# Nanobody replacements against bacterial ribosomal protein bL17

The nanobody covered a surface of bL17, a protein of the bacterial large ribosomal subunit, made mostly of β-strands. This surface had a hydrophobic centre, with mixed charges on one side and a basic loop on the other.

Target sequence: MRHRKKTVKLGRTYSHREAMLKNMLTSLIQHETITTTETKAKALKSYADRVIHMAKNPDLATKRRLLKILKTRDAYNKLVNEIAPRYGDRKGGYTRIVKLGFRKGDGSPTAIVELVQ

Starting nanobody: QVQLQESGGGLVQPGGSLRLSCAASGFTFSSYIMGWVRQAPGEGREWVSAIGSVRSRPYYADSVKGRFTIARDNVKNTLYLLMDSLKSDDTAVYYCARFSDATSDSNSGADYWGQGTQVTVSS

A model of the two together, with the target as the first chain:
């Protein structure tokens, strides 16, 4: 069974996760590369690919949605005016995950998320 | 064909410095995340530092933050690691590594390694 949490109780958890993803996405757009845990990298990749795809030919409604997603105007402008145009006819796969592996003995697995060139 | 050749290792005293270099050829260097991995005697490999392909953003393992500096020269296809304030725990073979997108089942995304350069920190 596919499970997507969408109730008021689950909305609080969804809200916290959504805020985290928006912050991570904003950083990814601004710097084009970020490091995080592998689990968060997988979530970020899914979200970032969707948002970059939306930004390629946005109508007015889509631009308003993007302004709510990106936490800074600089990141919004970079996404719409610089990043999304790089991908032309590409239909997805705008980001990649590169695993770095474990630190000595005790860390969560680390990964880099980076825009595909 | 991909080649990575490290140099610059050696014997130093604690508190000393070394600069490692990695000459890369056989691939589009600027398109890859590059980094340094080390292996101490009797231990597994650990990542030390990585540098992103876009904007050359550096990343460091906690054990080397503030002491090591990674850099890349995309014109000369060369990766560097400046190691300052060296400690005996830094003694290891240091490998230049190319990271690529690997399957989700991989423990690491490194797909090519150099032969390594020995760094020995000893009084």

All structures and outcomes were computed rather than measured, with changes in binding inferred from how a structure prediction model rated each interface. Numbering is sequential along each chain and follows no antibody scheme.

In the starting model, binder I33, W47, A50, Y59 and F99 covered the hydrophobic patch of target V98, L100 and I112. Of the binding loops, CDR2 met target T33 and E114, while CDR3 hydrogen-bonded to target K99. Framework E43 and D62 formed salt bridges with target K104 and R103, respectively. Each round was built on, and compared with, the best design so far, called the baseline.

## Round 1: R55A/Y59D

The CDR2 pair R55A/Y59D was predicted to be damaging and was dropped. Binder Y59 had hydrogen-bonded to target T33 and lain against T33, I34, T35 and I112, while binder R55 sat near the similarly charged target K78. The variant could not be placed reliably, but a short, charged aspartate seemed a poor substitute for that broad ring.

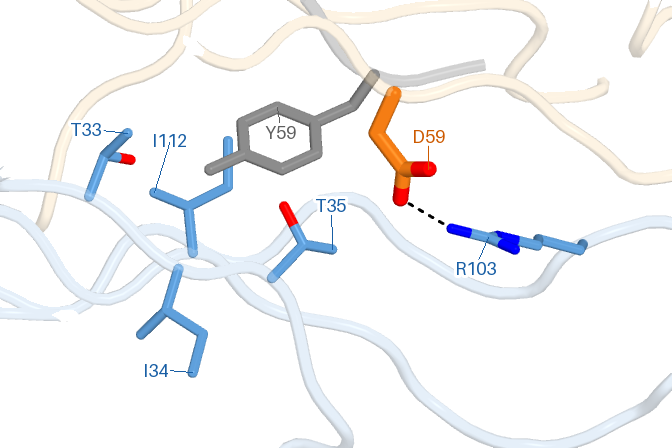
Y59D with target T33, I34, T35 and I112, showing the old side chain in gray, the new in orange and target residues in blue. Here and below, any dashes link polar atoms that lie close in one sampled model; the text counts only contacts that most of the models share.

## Round 2: S53T

S53T, in CDR2, had a positive predicted effect and entered the baseline. Serine had hydrogen-bonded to target R96 and E114. Threonine kept the side-chain and backbone bonds to E114 but gave up R96, and binder V54 lost contact with target Q117. These contacts did not explain the gain.

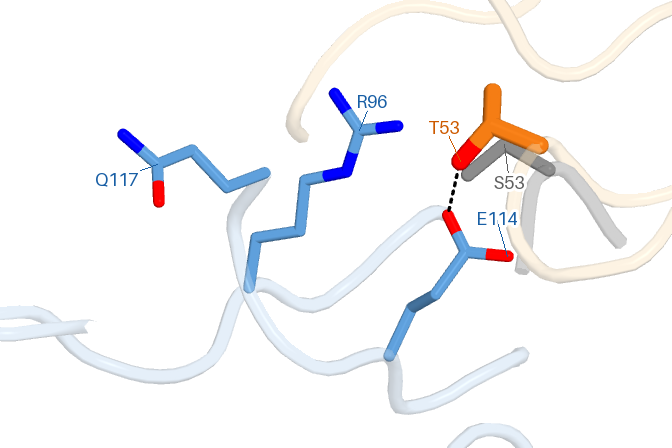
S53T with target R96, E114 and Q117.

## Round 3: I33R/V54Y/S100T/A102L

The predicted effect of I33R/V54Y/S100T/A102L was strongly negative. In CDR1, I33 had rested on target V98, I112 and E114. Binder V54 had met target E32, binder A102 had met target K99, and binder S100 had only grazed target V98. No dependable complex emerged. Forcing arginine against the hydrophobic patch was a plausible cause, though the replacements could not be separated.

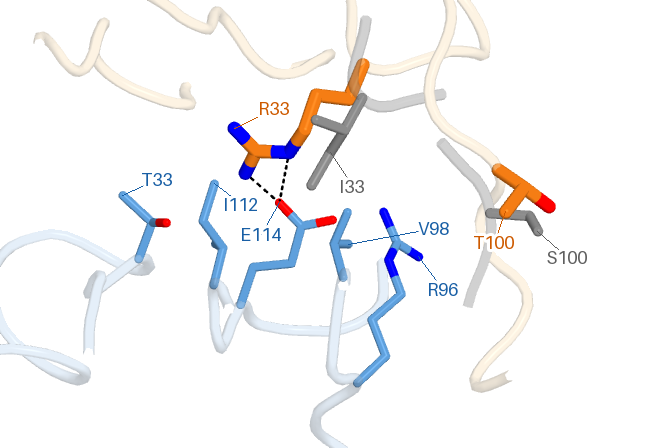
I33R/S100T with target R96, V98, I112 and E114.

## Round 4: F99M/G109D

In CDR3, F99M/G109D was predicted to be damaging. Methionine retained phenylalanine's contacts with target V98 and L100, and aspartate added a salt bridge to target K99. However, glycine's backbone-to-backbone bond with K99 gave way to a side-chain bond, and CDR2 lost contacts at target H31 and T33. The new charge pair apparently could not offset these changes or the loss of a rigid ring.

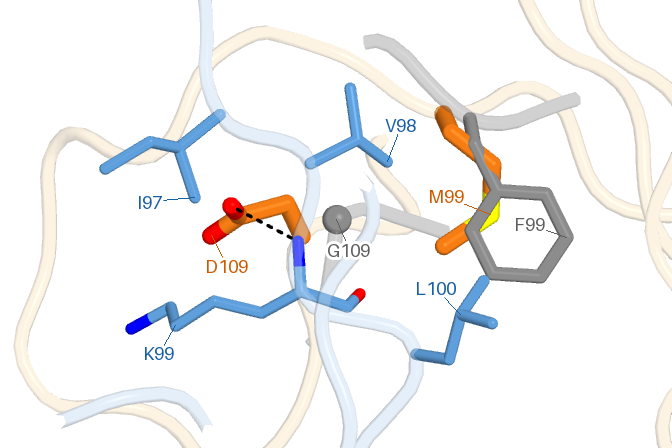
F99M/G109D with target I97, V98, K99 and L100.

## Round 5: G52K/A102R/S104Y/G109R

G52K/A102R/S104Y/G109R had a large negative predicted effect. Binder G52 had lain near target E114, and the other three residues, all in CDR3, beside target K99. The model found no trustworthy arrangement. Crowding from four larger side chains, or repulsion between the arginines and K99, may have been responsible.

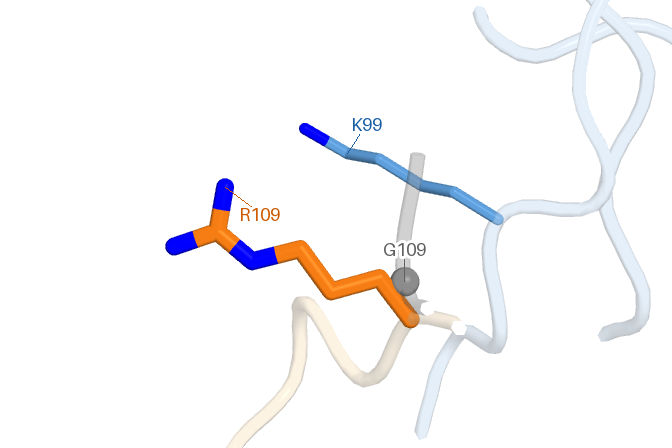
G109R with target K99.

## Round 6: I33V/G52S

I33V/G52S was predicted to be advantageous and joined S53T in the baseline. The smaller valine in CDR1 kept contact with target V98 but let go of I112 and E114. In CDR2, where glycine had hardly reached the target, serine hydrogen-bonded to target T33 and E114.

Binder R55 and D101 also gained salt bridges to target E32 and R96, respectively, although R55 approached the positive target R86 and binder T53 lost its backbone bond to E114. A small hydroxyl group probably suited this polar spot, but neither replacement was tested alone.

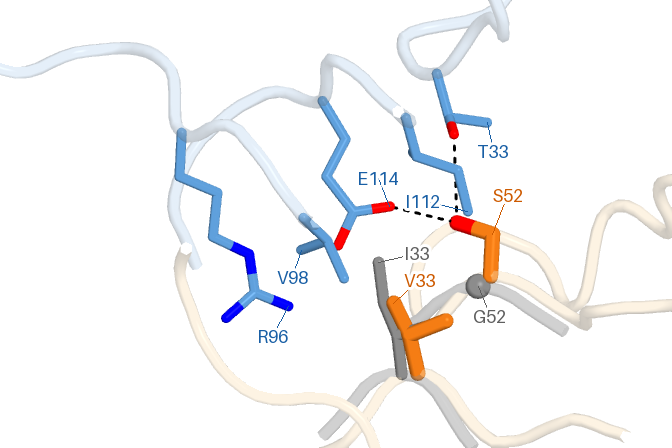
I33V/G52S with target T33, V98, I112 and E114.

## Round 7: A110L

A110L was predicted to be tolerated, with no clear gain, so the baseline stood. Both side chains at this CDR3 position only skimmed target K99, suggesting that the extra bulk lay outside the interface.

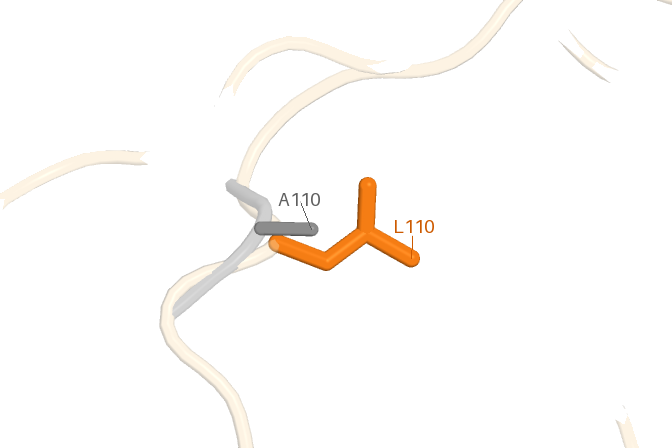
A110L, with no target residue near enough to draw.

## Round 8: R57G/S108D

R57G/S108D was predicted to be severely damaging. In CDR2, R57 had lain against target H31 and T33 and bonded to the T33 backbone. Glycine kept almost none of this, and binder R55 lost its salt bridge to target E32. Binder position 108 remained marginal to the interface, so removing arginine seemed the likelier cause.

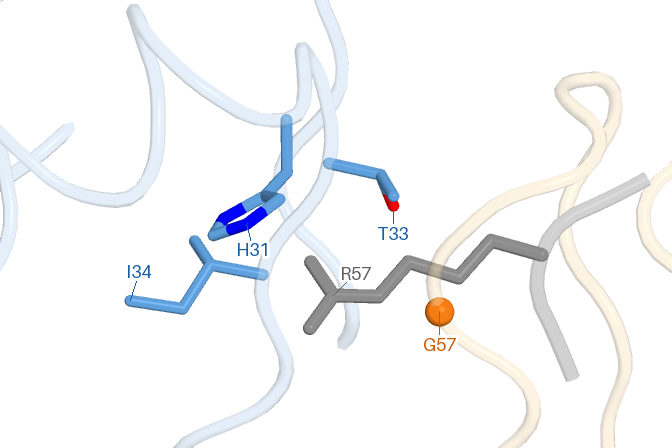
R57G with target H31, T33 and I34.

## Round 9: A50V

For A50V, the predicted effect was negative. Both residues contacted target L100, but the rest of CDR2 rearranged. Binder T53 and V54 lost their contacts with target E114, and binder S52 no longer rested against target T33. Despite new hydrogen bonds elsewhere, the branched valine appeared too large to leave the loop well seated.

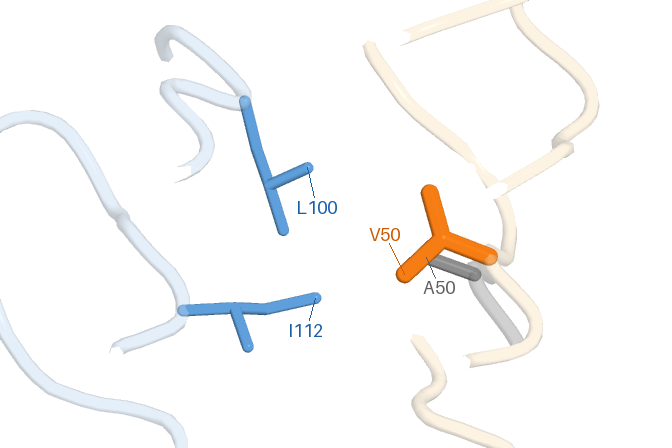
A50V with target L100 and I112.

## Round 10: Y59T

Y59T was predicted to be damaging. The CDR2 tyrosine had hydrogen-bonded to target T33 and I34 and stretched across to T35 and I112, whereas threonine reached only T35. Keeping a hydroxyl was evidently insufficient without the ring's reach and surface, a reading consistent with round 1.

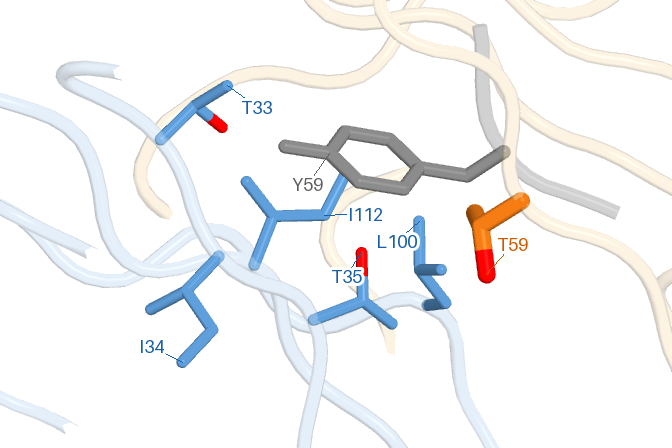
Y59T with target T33, I34, T35 and I112.

## Round 11: S52G/T53S/S100N/N107D

Together, S52G/T53S/S100N/N107D had a negative predicted effect. Glycine at binder position 52 surrendered the hydrogen bonds to target T33 and E114, although binder S53 regained target R96. In CDR3, D107 lost asparagine's contact with target F102, and N100 remained peripheral. The losses in either loop could have accounted for the decline.

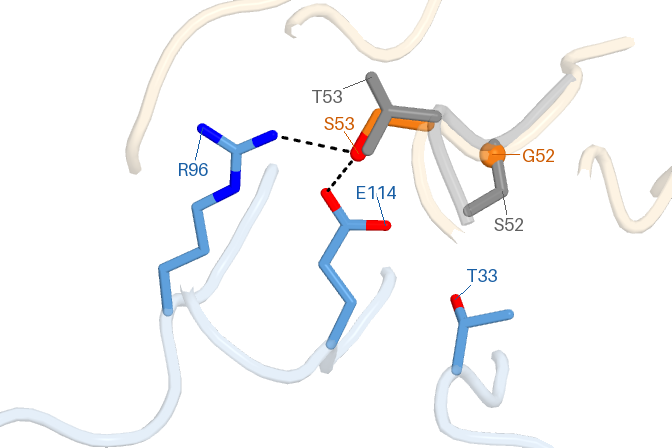
S52G/T53S with target T33, R96 and E114.

## Round 12: V33W/V54G/T103Y/S108V

The prediction for V33W/V54G/T103Y/S108V was sharply negative. Tryptophan reached target V98, I112 and E114, but the nanobody shifted. Glycine lost binder V54's contacts with target E32, T33 and E114, and neighbouring CDR2 residues also lost interactions there. The two CDR3 replacements made little contact. The bulky ring may have displaced CDR2 just as glycine removed part of its support.

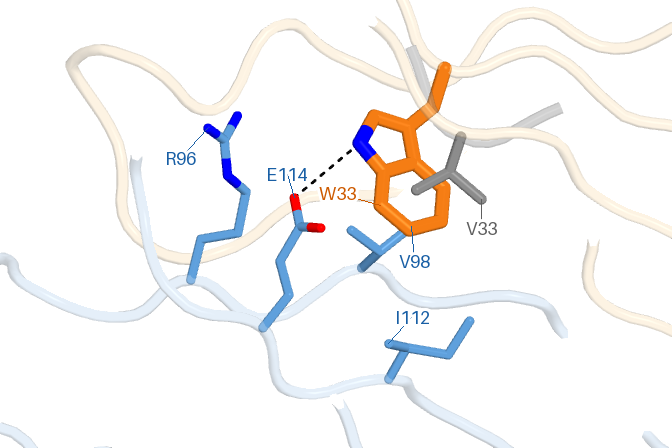
V33W with target R96, V98, I112 and E114.

## Round 13: S106V

S106V was predicted to be damaging. Serine's backbone had hydrogen-bonded to target K99, while valine made no consistent contact. Binder G109 also lost its bond to K99, and binder N107 its contact with target F102. Because β-branching restricts backbone geometry, valine may have disfavoured the CDR3 shape that these contacts required.

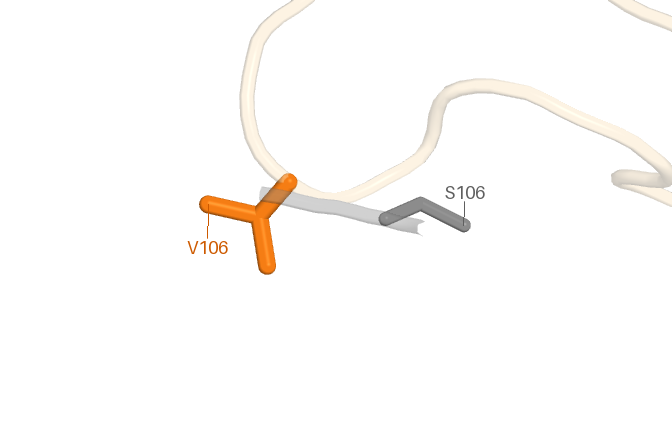
S106V, with the old binder overlaid on the new pose and no target residue near enough to draw.

## Round 14: S108T

The predicted effect of S108T was neutral, and it was not kept. Threonine added a hydrogen bond to the backbone of target L100, which serine had only brushed, while binder A102 lost contact with target I97. These CDR3 changes may have cancelled out.

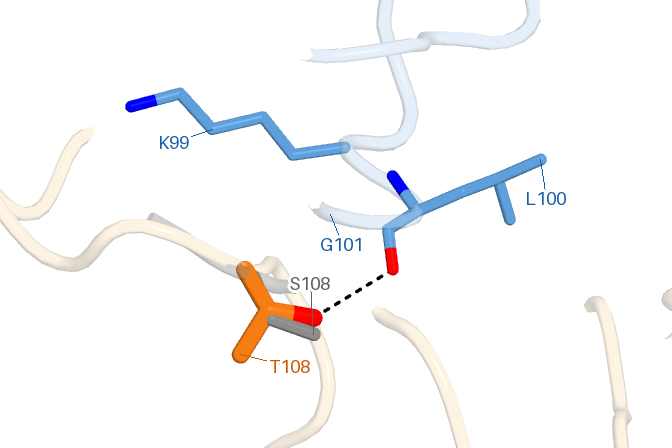
S108T with target K99, L100 and G101.

## Round 15: T53S/S100T/T103S/A110L

T53S/S100T/T103S/A110L was predicted to be advantageous, and all four replacements entered the baseline. Binder S53 bonded to both target R96 and E114, where threonine had held only E114. The three CDR3 positions made little or no contact before or after. Binder V54 lost contact with target T33, as did binder A102 with target I97.

The restored R96 bond may have helped, but threonine had been preferred in round 2, before I33V/G52S. Either that preference depended on its neighbours or the CDR3 replacements contributed indirectly.

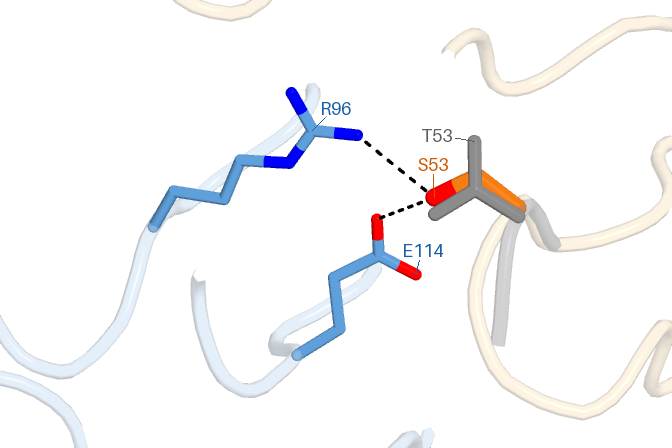
T53S with target R96 and E114.

## Round 16: D105Y

D105Y, in CDR3, had a negative predicted effect. Aspartate had made only glancing contact with target K99, and tyrosine made no lasting contact, so direct interactions explained little. Losing a negative charge near the lysine was one possibility.

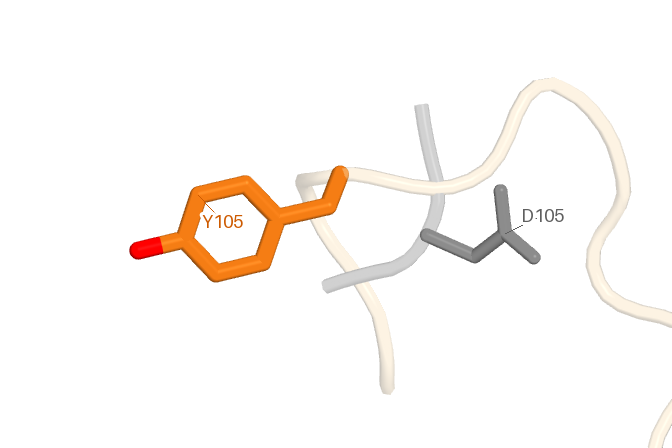
D105Y, with no target residue within drawing range.

## Round 17: S53N

S53N was predicted to be damaging. Asparagine kept the hydrogen bond to target R96 but lost the one to E114. Binder S52 picked up a bond to E114, while binder S31 lost its backbone bond to R96. Serine and threonine had both engaged E114 from position 53, suggesting that a short hydroxyl side chain fitted this carboxylate better than an amide.

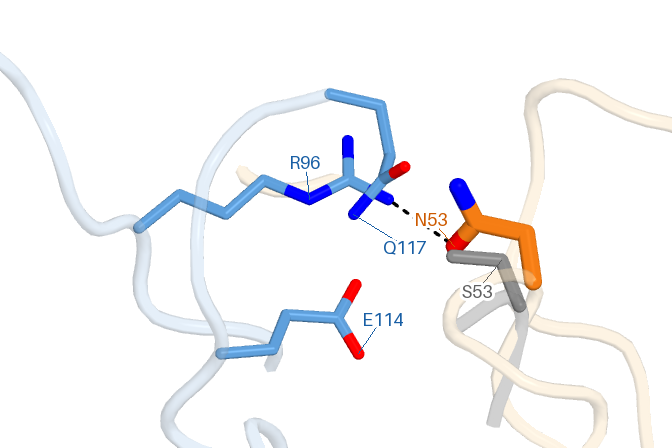
S53N with target R96, E114 and Q117.

## Round 18: R55F/S108D

With R55F/S108D, the predicted effect was negative. Phenylalanine stayed against target E32 but lost arginine's salt bridges to target E32 and E82. In CDR3, aspartate pressed against the hydrophobic target L100. Either mismatch could have mattered: a nonpolar ring among charges, or a charge against leucine.

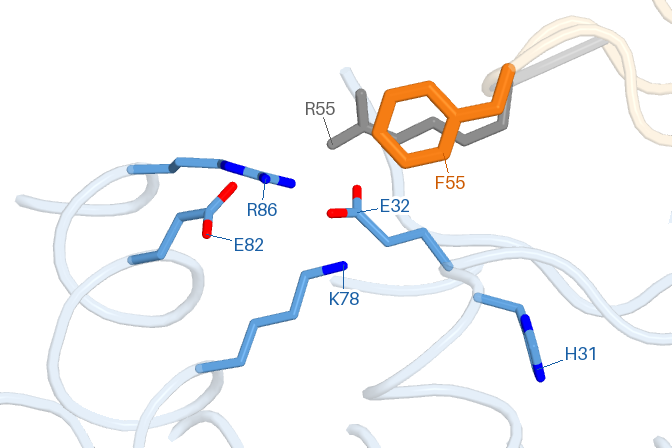
R55F with target E32, K78, E82 and R86.

## Round 19: R55A

On its own, R55A was predicted to be tolerated, leaving the baseline unchanged. Alanine only grazed target H31, giving up the salt bridges to target E32 and E82 but also escaping the positive target K78 and R86. Binder S53 gained a backbone bond to target E114. Attraction and repulsion at R55 may have roughly balanced. This pointed to Y59D as the problem in round 1, and suggested that lost salt bridges alone did not explain round 18.

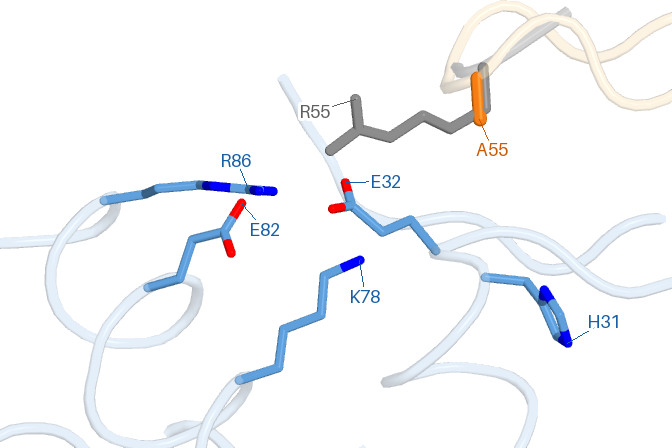
R55A with target H31, E32, K78, E82 and R86.

## The best design

The baseline from round 15 was the best overall, with predicted binding far better than the start. It carried I33V/G52S/S100T/T103S/A110L, position 53 having returned to serine.

Final nanobody: QVQLQESGGGLVQPGGSLRLSCAASGFTFSSYVMGWVRQAPGEGREWVSAISSVRSRPYYADSVKGRFTIARDNVKNTLYLLMDSLKSDDTAVYYCARFTDASSDSNSGLDYWGQGTQVTVSS

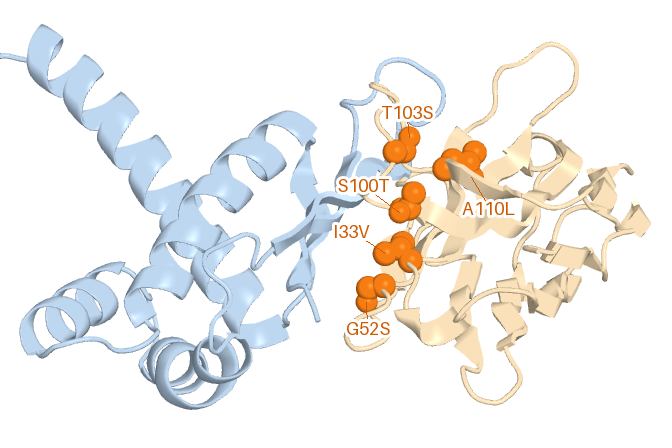
The final complex, with the target in pale blue, the binder in pale orange and side chains that differ from the start as orange spheres.

## What this target wants from a binder

The predictions favoured closely fitted hydrophobic cover over target V98, L100 and I112, supplied by small binder residues at 33 and 50 and by the rings of W47, Y59 and F99. In CDR2, they favoured short hydroxyl side chains at 52 and 53 near target T33, R96 and E114, with the long R57 and Y59 reaching the target backbone around T33.

In CDR3, the preferred designs kept S106 and G109, whose backbones held target K99, and the nearby acidic D105. Framework E43 and D62 complemented the target's basic loop, although neither they nor W47 were varied.

Binder positions 55, 108 and 110 accepted alanine, threonine and leucine, respectively. The predictions argued against shortening Y59, enlarging A50, or placing asparagine at 53, tyrosine at 105 or valine at 106. On the weaker evidence of combined replacements, they also argued against removing R57, adding bulk at 33 or 52, and putting charges at 108 or 109.